# Mutating an antibody against ribosomal protein uS10

The antibody covered a mixed surface of small ribosomal subunit protein uS10: one face of a helix, the loop after it, and a strand rich in hydrophobic side chains.

Target sequence: MAGQKIRIRLKSYDHEVIDQSAKKIVETVTNAGATVVGPVPLPTEKNVFCVIRSPHKYKDSREHFEMRTHKRLIDIVDPTPKAVDSLMHIDLPADVNIEIKL

Starting heavy and light variable domains: VH: QVQLQQPGAELVKPGASVRLSCKASGYTFTSYVTYWVRQRPGQGLQSIGGIIPSIGIANFNERFKTKATLTVDKSSSIAYLQLNSLTSEDSAVYYCTRKKRGGGPLALDYWGQGTLVTVSA VL: DIQMTQTTSSLSASLGDRVTISCRASQDISNKLNWYQQKPDGTVKLLIYYASKLHSGVSSRFSGSGSGTDYSLTIKNLEQEDIATYFCQQAYDPPITFGGGTKLEIK

Backbone model:
């Protein structure tokens, strides 16, 4: 199955956590003998929220919140059985969303 | 609420095959590795293997490479364990479970109730 | 494969006691050790992961310790609901492997 690729997309609100997780994936898979492309940053997603706090007006009760979703893409080229095992056993923080695709 | 739902029992004849189901609910099925563990009567737990549901790729304990097949139905959030060429040695409780995320090495944080497979003539 | 040994297959204790269950690995597993509780009805729960970290929702009466090849699970103030078989499991090197279990009974 030459040319097979596993694509990993990471998402997190914390840019430090996502970069540490991406590094951990690359190191783990490379140590398992697979070829890695990335990590490549993808465009950051922004979500802005407006919350009205109080019906009683002592102060301005409107607040704007911004949440940024950081994204990283990692491709594993021609994955070995050992590299797949490494993905099954790798530990990532719960606040990192991981999507794995062919 | 995380749940892994398994049928309680299966009675099968020697030489036959059986496919055990594990219905996942309360979490994003494709974001977690699904794992299978066997417990023979009066014995400890033995890993069978795991599957990454989003890509359908499985890895097995060497003992089970020819005995077992792991598959998933992503749209229904169901994992399957198929056991082939059953003998009395395959009589056991078969658990599905999922890999914990965060905080350490591979741990299995939620377990199904197990399916008792009985192989008898 | 890494062999996990629980030399005590059963253990009896009284309510309120402090008990310790031992687990030995055939090689250094660098604290990549988990503990599980299997109730008599077959229900399995994760108690401790990474040798000493308490899983969410598990009573603080449970604690884990150890390093290298030798690990232990401690249960303080033993309660009736603690009647179960306890398994250790290494997560250092595939395939994951379990100890033979220690059955805990109340006198």
């Amino acid at each position: 199955m030459a040319g097979q690729k596993i694509r990993i997309r990471l998402k997190s609100y914390d840019h430090e956590v996502i970069d540490q997780s991406a590094k951990k994936i690359v190191e783990t898979v490379t140590n398992a003998g697979a070829t890695v492309v990335g990590p490549v940053p993808l465009p950051t997603e922004k979500n802005v929220f407006c919350v009205i706090r109080s019906p009683h007006k002592y102060k301005d009760s409107r607040e704007h919140f911004e949440m940024r979703t950081h994204k990283r893409l990692i491709d594993i080229v021609d994955p070995t059985p050992k590299a797949v095992d490494s993905l099954m056993h790798i530990d990532l923080p719960a606040d990192v969303n991981i999507e794995i695709k062919l | 609420q995380v749940q892994l739902q398994q049928p309680g029992a299966e009675l099968v004849k020697p030489g036959a095959s059986v496919r055990l189901s594990c219905k996942a609910s309360g979490y994003t099925f494709t974001s977690y590795v699904t794992y299978w563990v066997r417990q023979r009567p009066g014995q400890g737990l033995q890993s069978i293997g795991g599957i990454i549901p989003s890509i359908g790729i499985a890895n097995f304990n060497e003992r089970f490479k020819t005995k077992a097949t792991l598959t998933v139905d992503k749209s229904s959030s169901i994992a399957y364990l198929q056991l082939n060429s059953l003998t009395s040695e395959d009589s056991a409780v078969y658990y599905c479970t999922r890999k914990k995320r965060g905080g350490g090495p591979l741990a299995l944080d939620y377990w199904g109730q197990g399916t008792l497979v009985t192989v008898s003539a | 494969d890494i062999q996990m040994t629980q030399t005590t297959s059963s253990l009896s204790a009284s309510l309120g006691d402090r008990v310790t269950i031992s687990c030995r690995a055939s090689q250094d597993i660098s604290n990549k050790l988990n503990w599980y509780q299997q109730k008599p009805d077959g229900t399995v729960k994760l108690l401790i992961y990474y040798a000493s970290k308490l899983h969410s929702g598990v009573s603080s009466r449970f604690s884990g310790s150890g390093s290298g090849t030798d690990y232990s699970l401690t249960i303080k103030n033993l309660e009736q609901e603690d009647i179960a078989t306890y398994f250790c499991q290494q997560a250092y090197d595939p395939p994951i492997t379990f100890g033979g279990g220690t059955k805990l009974e109340i006198k």

Numbering is sequential along each chain, and antibody residues are marked heavy or light. All structures and outcomes were computed, and nothing was measured in a lab. Each mutant was compared with the working design, the best one up to that point.

## Leucine at heavy 55, aspartate at heavy 106

With leucine in place of heavy Ile55 and aspartate in place of heavy Leu106, predicted affinity decreased sharply. Ile55, in CDR-H2, had rested against the target's Ile100, Lys101 and Leu102, and Leu106, in CDR-H3, against its His89. The mutant could not be placed reliably; either the reshaped side chain or the new charge may have disrupted packing.

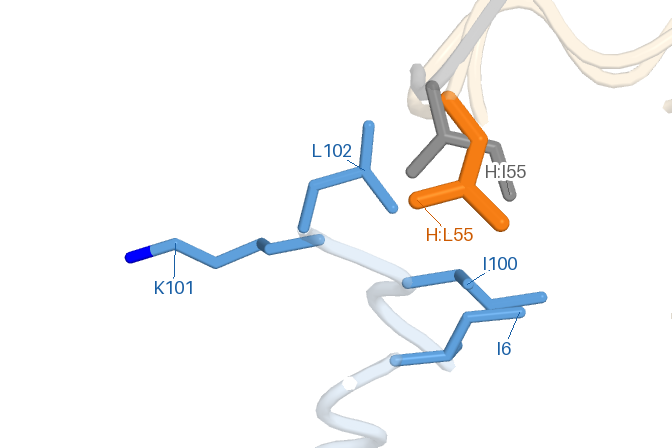
Heavy Leu55 overlaid on the earlier pose near target Ile100, Lys101 and Leu102, with the old side chain gray, the new one orange and the target blue. Here and below, any dashes link polar atoms that lie close in one sampled model; some don't hold up in repeat predictions, and the text doesn't count them.

## Glycine at heavy 31, glutamine at heavy 50, tyrosine at light 94

This mutant had glycine in place of heavy Ser31, glutamine in place of heavy Gly50 and tyrosine in place of light Pro94, and it ranked far lower. The heavy residues had only grazed the target, while Pro94 had leaned on the target's His89. Added bulk may have crowded the helix, but no dependable structure emerged.

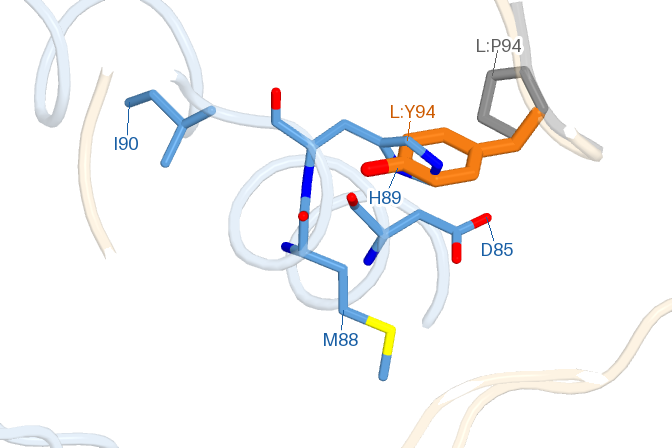
Light Tyr94 overlaid on the earlier pose beside target Met88 and His89.

## Phenylalanine at heavy 35, lysine at heavy 57

Phenylalanine in place of heavy Tyr35 and lysine in place of heavy Ile57 improved the modelled interface. Without its hydroxyl, the CDR-H1 ring went from brushing the target's His89 to packing against it. Lys57 kept contact with the target's Val84 and added a hydrogen bond to its Gln4, as suits a long side chain with a polar tip. Either could have helped, and both entered the working design.

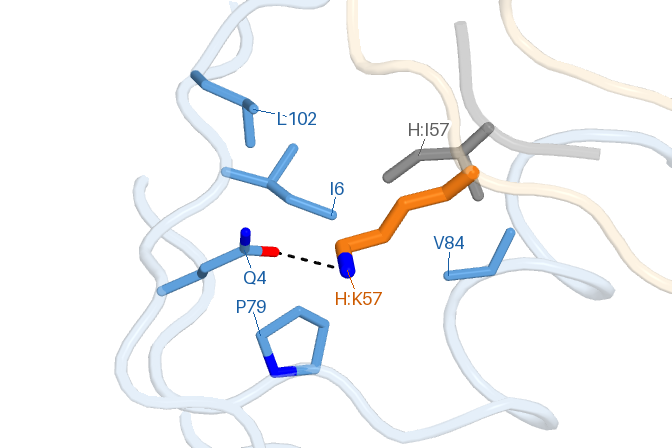
Heavy Lys57 with target Gln4 and Val84.

## Methionine at heavy 51, phenylalanine at heavy 52

The modelled interface deteriorated badly with methionine in place of heavy Ile51 and phenylalanine in place of heavy Ile52. Ile52 had sat against the target's Met88, which Ile51 hardly reached. A ring may have been too large there, though the mutant's position was uncertain.

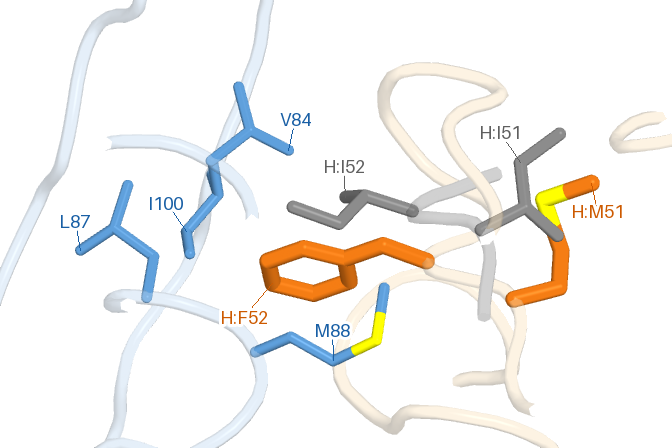
Heavy Met51 and Phe52 near target Met88 and Ile100.

## Asparagine at heavy 54, valine at heavy 55

Asparagine in place of heavy Ser54, with valine in place of heavy Ile55, ranked much lower. Ser54 had hydrogen-bonded to the backbone of the target's Ile100, and Ile55 had nestled among its Ile6, Ile100, Lys101 and Leu102. Lengthening one and shortening the other plausibly spoiled this fit; no trustworthy pose was found.

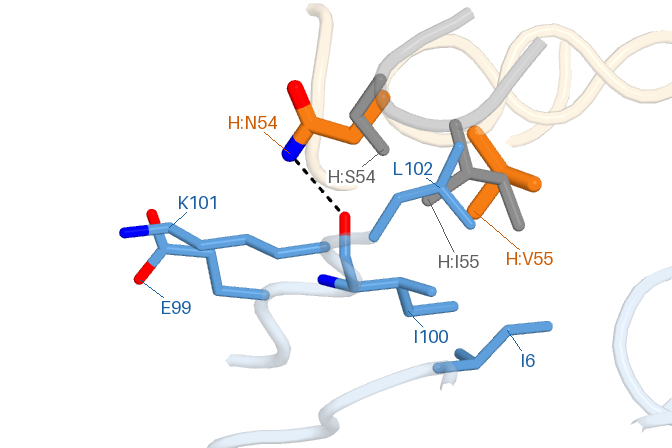
Heavy Asn54 and Val55 near target Ile6, Ile100 and Leu102.

## Phenylalanine at heavy 55 and 99

Predicted affinity decreased steeply with phenylalanine in place of both heavy Ile55 and heavy Lys99. Lys99, in CDR-H3, had donated hydrogen bonds to the target backbone at Met88 and Ile90, which a phenyl ring cannot do. With Ile55's hydrophobic fit also altered and the complex poorly defined, neither mutation could be singled out.

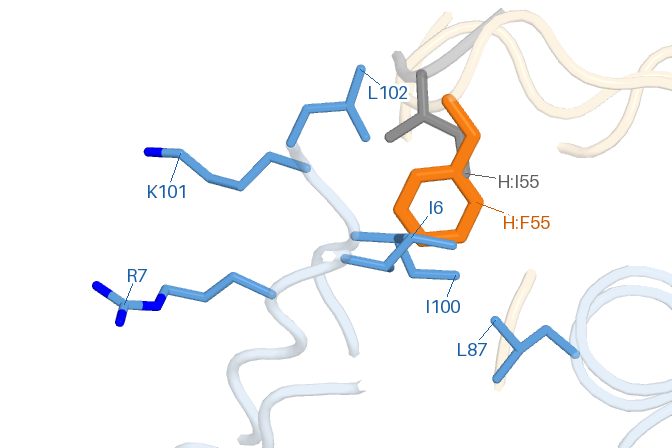
Heavy Phe55 overlaid on the earlier pose among target Ile6, Ile100 and Leu102.

## Tyrosine at heavy 57, glycine at heavy 58

Tyrosine in place of heavy Lys57 and glycine in place of heavy Ala58 left the ranking essentially unchanged. The tyrosine gave up the bond to the target's Gln4 but lay against its Met1, Val84 and Leu102, so packing may have compensated. Heavy 58 remained peripheral, and the working design stood.

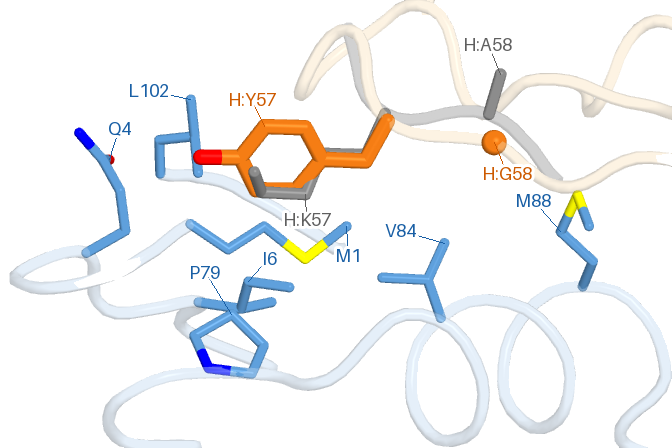
Heavy Tyr57 and Gly58 near target Met1, Val84 and Leu102.

## Proline at heavy 52, arginine at heavy 99

The mutant with proline in place of heavy Ile52 and arginine in place of heavy Lys99 ranked far lower. It had no reliable pose. Proline may have distorted the loop beside the target's Met88, or arginine's broad tip may have missed the backbone bonds that lysine made, despite the shared charge.

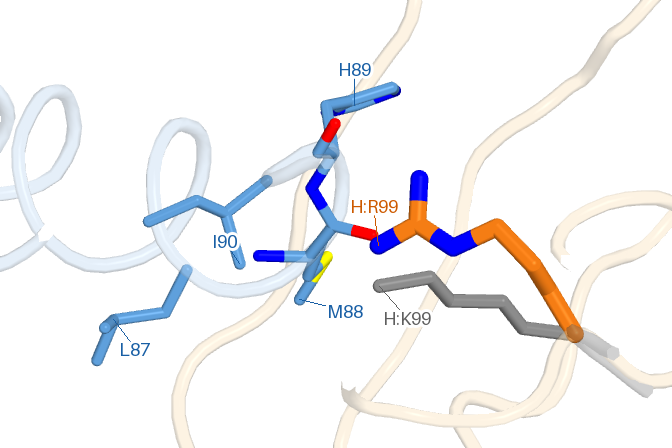
Heavy Arg99 overlaid on the earlier pose near target Met88 and Ile90.

## Tyrosine at heavy 102, serine at light 96

Predicted affinity increased with tyrosine in place of heavy Gly102 and serine in place of light Ile96. The glycine had skirted the target's loop, whereas the ring reached its hydrophobic Ile98 and Ile100. Neighboring heavy Arg101 gained backbone bonds to the target's Leu92 and Pro93 and packed against its Ala94. Light 96 made no consistent contact in either form. Both mutations were kept.

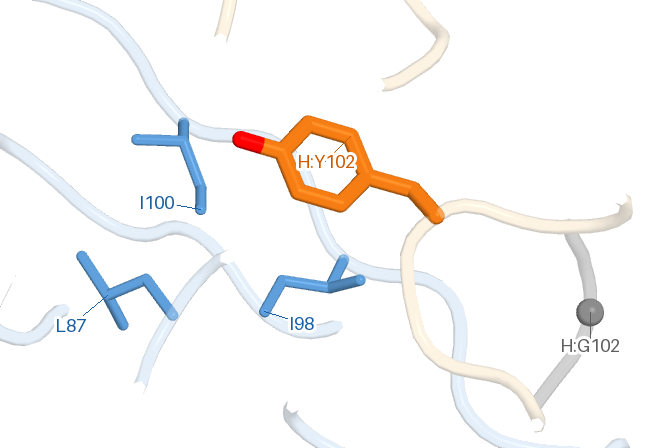
Heavy Tyr102 near target Ile98 and Ile100, with the old binder overlaid on the new pose.

## Aspartate at heavy 102, valine at heavy 106, isoleucine at light 96

Aspartate in place of heavy Tyr102, valine in place of heavy Leu106 and isoleucine in place of light Ser96 together ranked higher. The aspartate only brushed the target's Ile98, so the ring's packing had apparently been dispensable. Val106 stayed against the target's His89, the restored light Ile96 just reached it, and heavy Ile52 gained contact with the target's Ile100. These contacts did not clearly explain the gain. This became the working design.

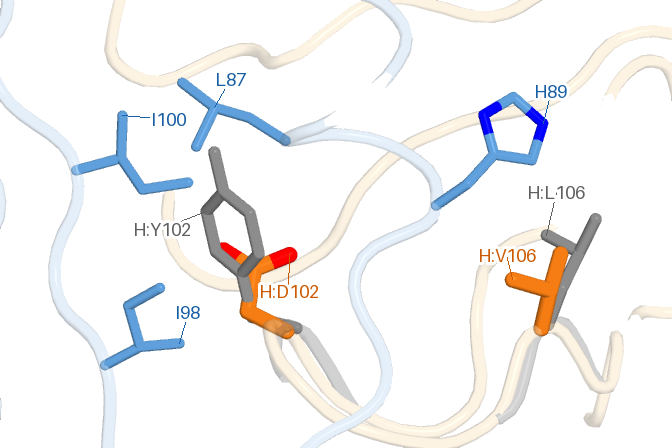
Heavy Asp102 and Val106 with target His89 and Ile98.

## Isoleucine at heavy 57, leucine at heavy 101, phenylalanine at light 50

The modelled interface deteriorated with isoleucine in place of heavy Lys57, leucine in place of heavy Arg101 and phenylalanine in place of light Tyr50. Each removed hydrogen bonds to the target: Lys57's to Gln4, Arg101's to the backbone of Leu92, Pro93 and Val96, and Tyr50's to Asp91. New contacts, including heavy Leu101 against the target's Ile100, apparently fell short of replacing them.

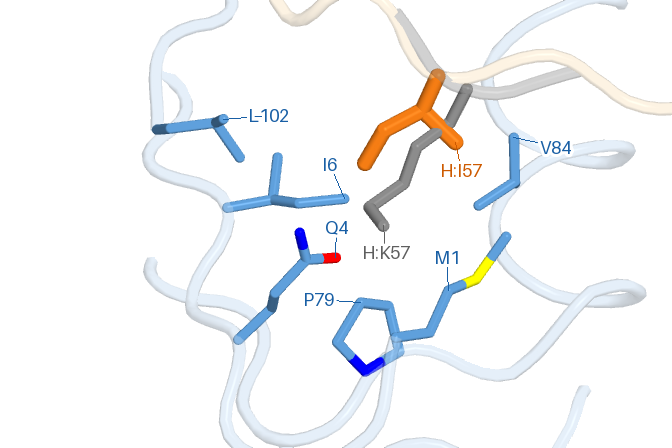
Heavy Ile57 near target Met1, Ile6 and Val84.

## Isoleucine at heavy 57, leucine at heavy 101

Isoleucine in place of heavy Lys57 and leucine in place of heavy Arg101, this time with light Tyr50 retained, also ranked lower. The heavy pair therefore sufficed for a loss. Leu101 scarcely met the target, and heavy Gly103 again lost its backbone bond to the target's Leu92. Since heavy 57 had tolerated tyrosine, losing the arginine seemed the likelier cause.

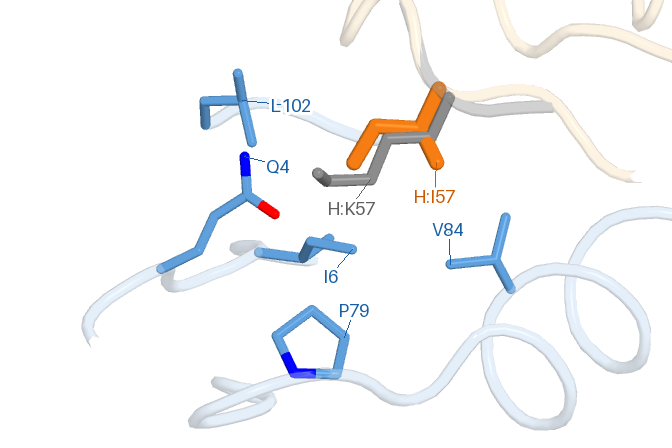
Heavy Ile57 near target Gln4, Ile6 and Val84.

## Phenylalanine at heavy 102, tyrosine at heavy 106, serine at light 50

With phenylalanine in place of heavy Asp102, tyrosine in place of heavy Val106 and serine in place of light Tyr50, predicted affinity decreased. Phe102 covered the target's Ile98 and Ile100, and Tyr106 its Met88 and His89. However, light 50 let go of the target's Asp91, heavy Phe35 lost its His89 packing, and heavy Lys99 its Met88 bond. The added rings may have displaced useful contacts.

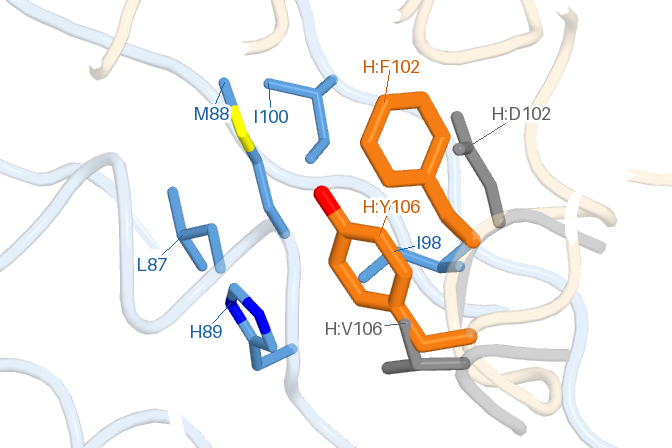
Heavy Phe102 and Tyr106 with target Met88, His89, Ile98 and Ile100.

## Tyrosine at heavy 50, asparagine at heavy 54, leucine at light 50

Tyrosine in place of heavy Gly50, asparagine in place of heavy Ser54 and leucine in place of light Tyr50 ranked much lower. The mutations put bulk near the target's Met88 and replaced the hydrogen-bond partners of its Ile100 and Asp91. Without a credible pose, their effects could not be separated.

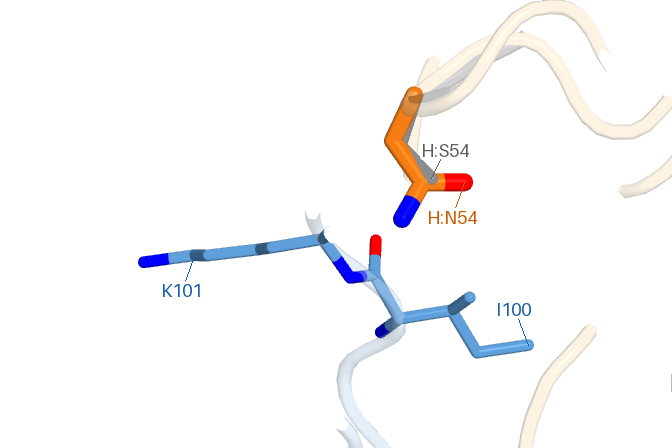
Heavy Asn54 overlaid on the earlier pose beside target Ile100 and Lys101.

## Tyrosine at heavy 50, glutamate at heavy 105

Predicted affinity decreased greatly with tyrosine in place of heavy Gly50 and glutamate in place of heavy Pro105. The proline had lain at the edge of the target's Asp91, which might repel a glutamate. The pose was again uncertain, as in every mutant that enlarged heavy Gly50, suggesting little room there.

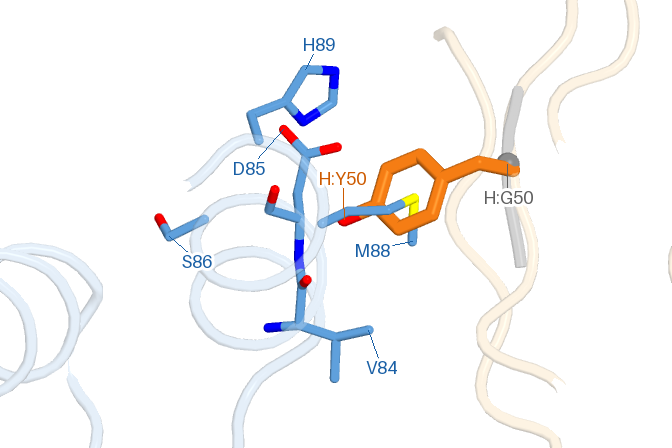
Heavy Tyr50 overlaid on the earlier pose near target Asp85, Met88 and His89.

## The resulting design and what uS10 favors

The best design carried heavy Phe35, Lys57, Asp102 and Val106 with the original light chain. It ranked far higher than the start, with a confidently modelled interface.

Final sequences: VH: QVQLQQPGAELVKPGASVRLSCKASGYTFTSYVTFWVRQRPGQGLQSIGGIIPSIGKANFNERFKTKATLTVDKSSSIAYLQLNSLTSEDSAVYYCTRKKRDGGPVALDYWGQGTLVTVSA VL: DIQMTQTTSSLSASLGDRVTISCRASQDISNKLNWYQQKPDGTVKLLIYYASKLHSGVSSRFSGSGSGTDYSLTIKNLEQEDIATYFCQQAYDPPITFGGGTKLEIK

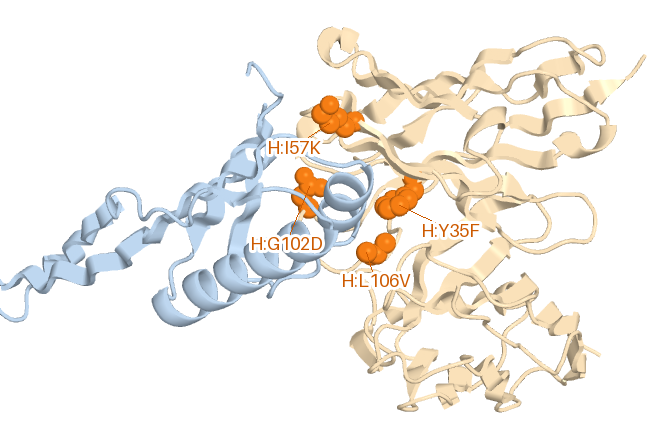
The final complex, target pale blue and antibody pale orange, with mutated side chains as orange spheres.

The predictions favored close hydrophobic packing on the target's Met88 and His89, supplied by heavy Val33, Phe35, Ile52 and Val106 and light Pro94, and on its Ile6, Ile100 and Leu102, by heavy Ile55. They also favored hydrogen-bonding side chains: heavy Ser54, Lys99 and Arg101 for the target's backbone, heavy Asn59 for its Asp85, and light Tyr50 for its Asp91. Heavy 57 and 102 accepted both charged and aromatic residues.

Because mutations always came in groups, the cautions are inferences. The predictions argued against enlarging heavy Gly50, reshaping heavy Ile52, Ser54 or Ile55, replacing heavy Lys99, and trading the hydrogen bonds of heavy Arg101 or light Tyr50 for hydrophobic contact.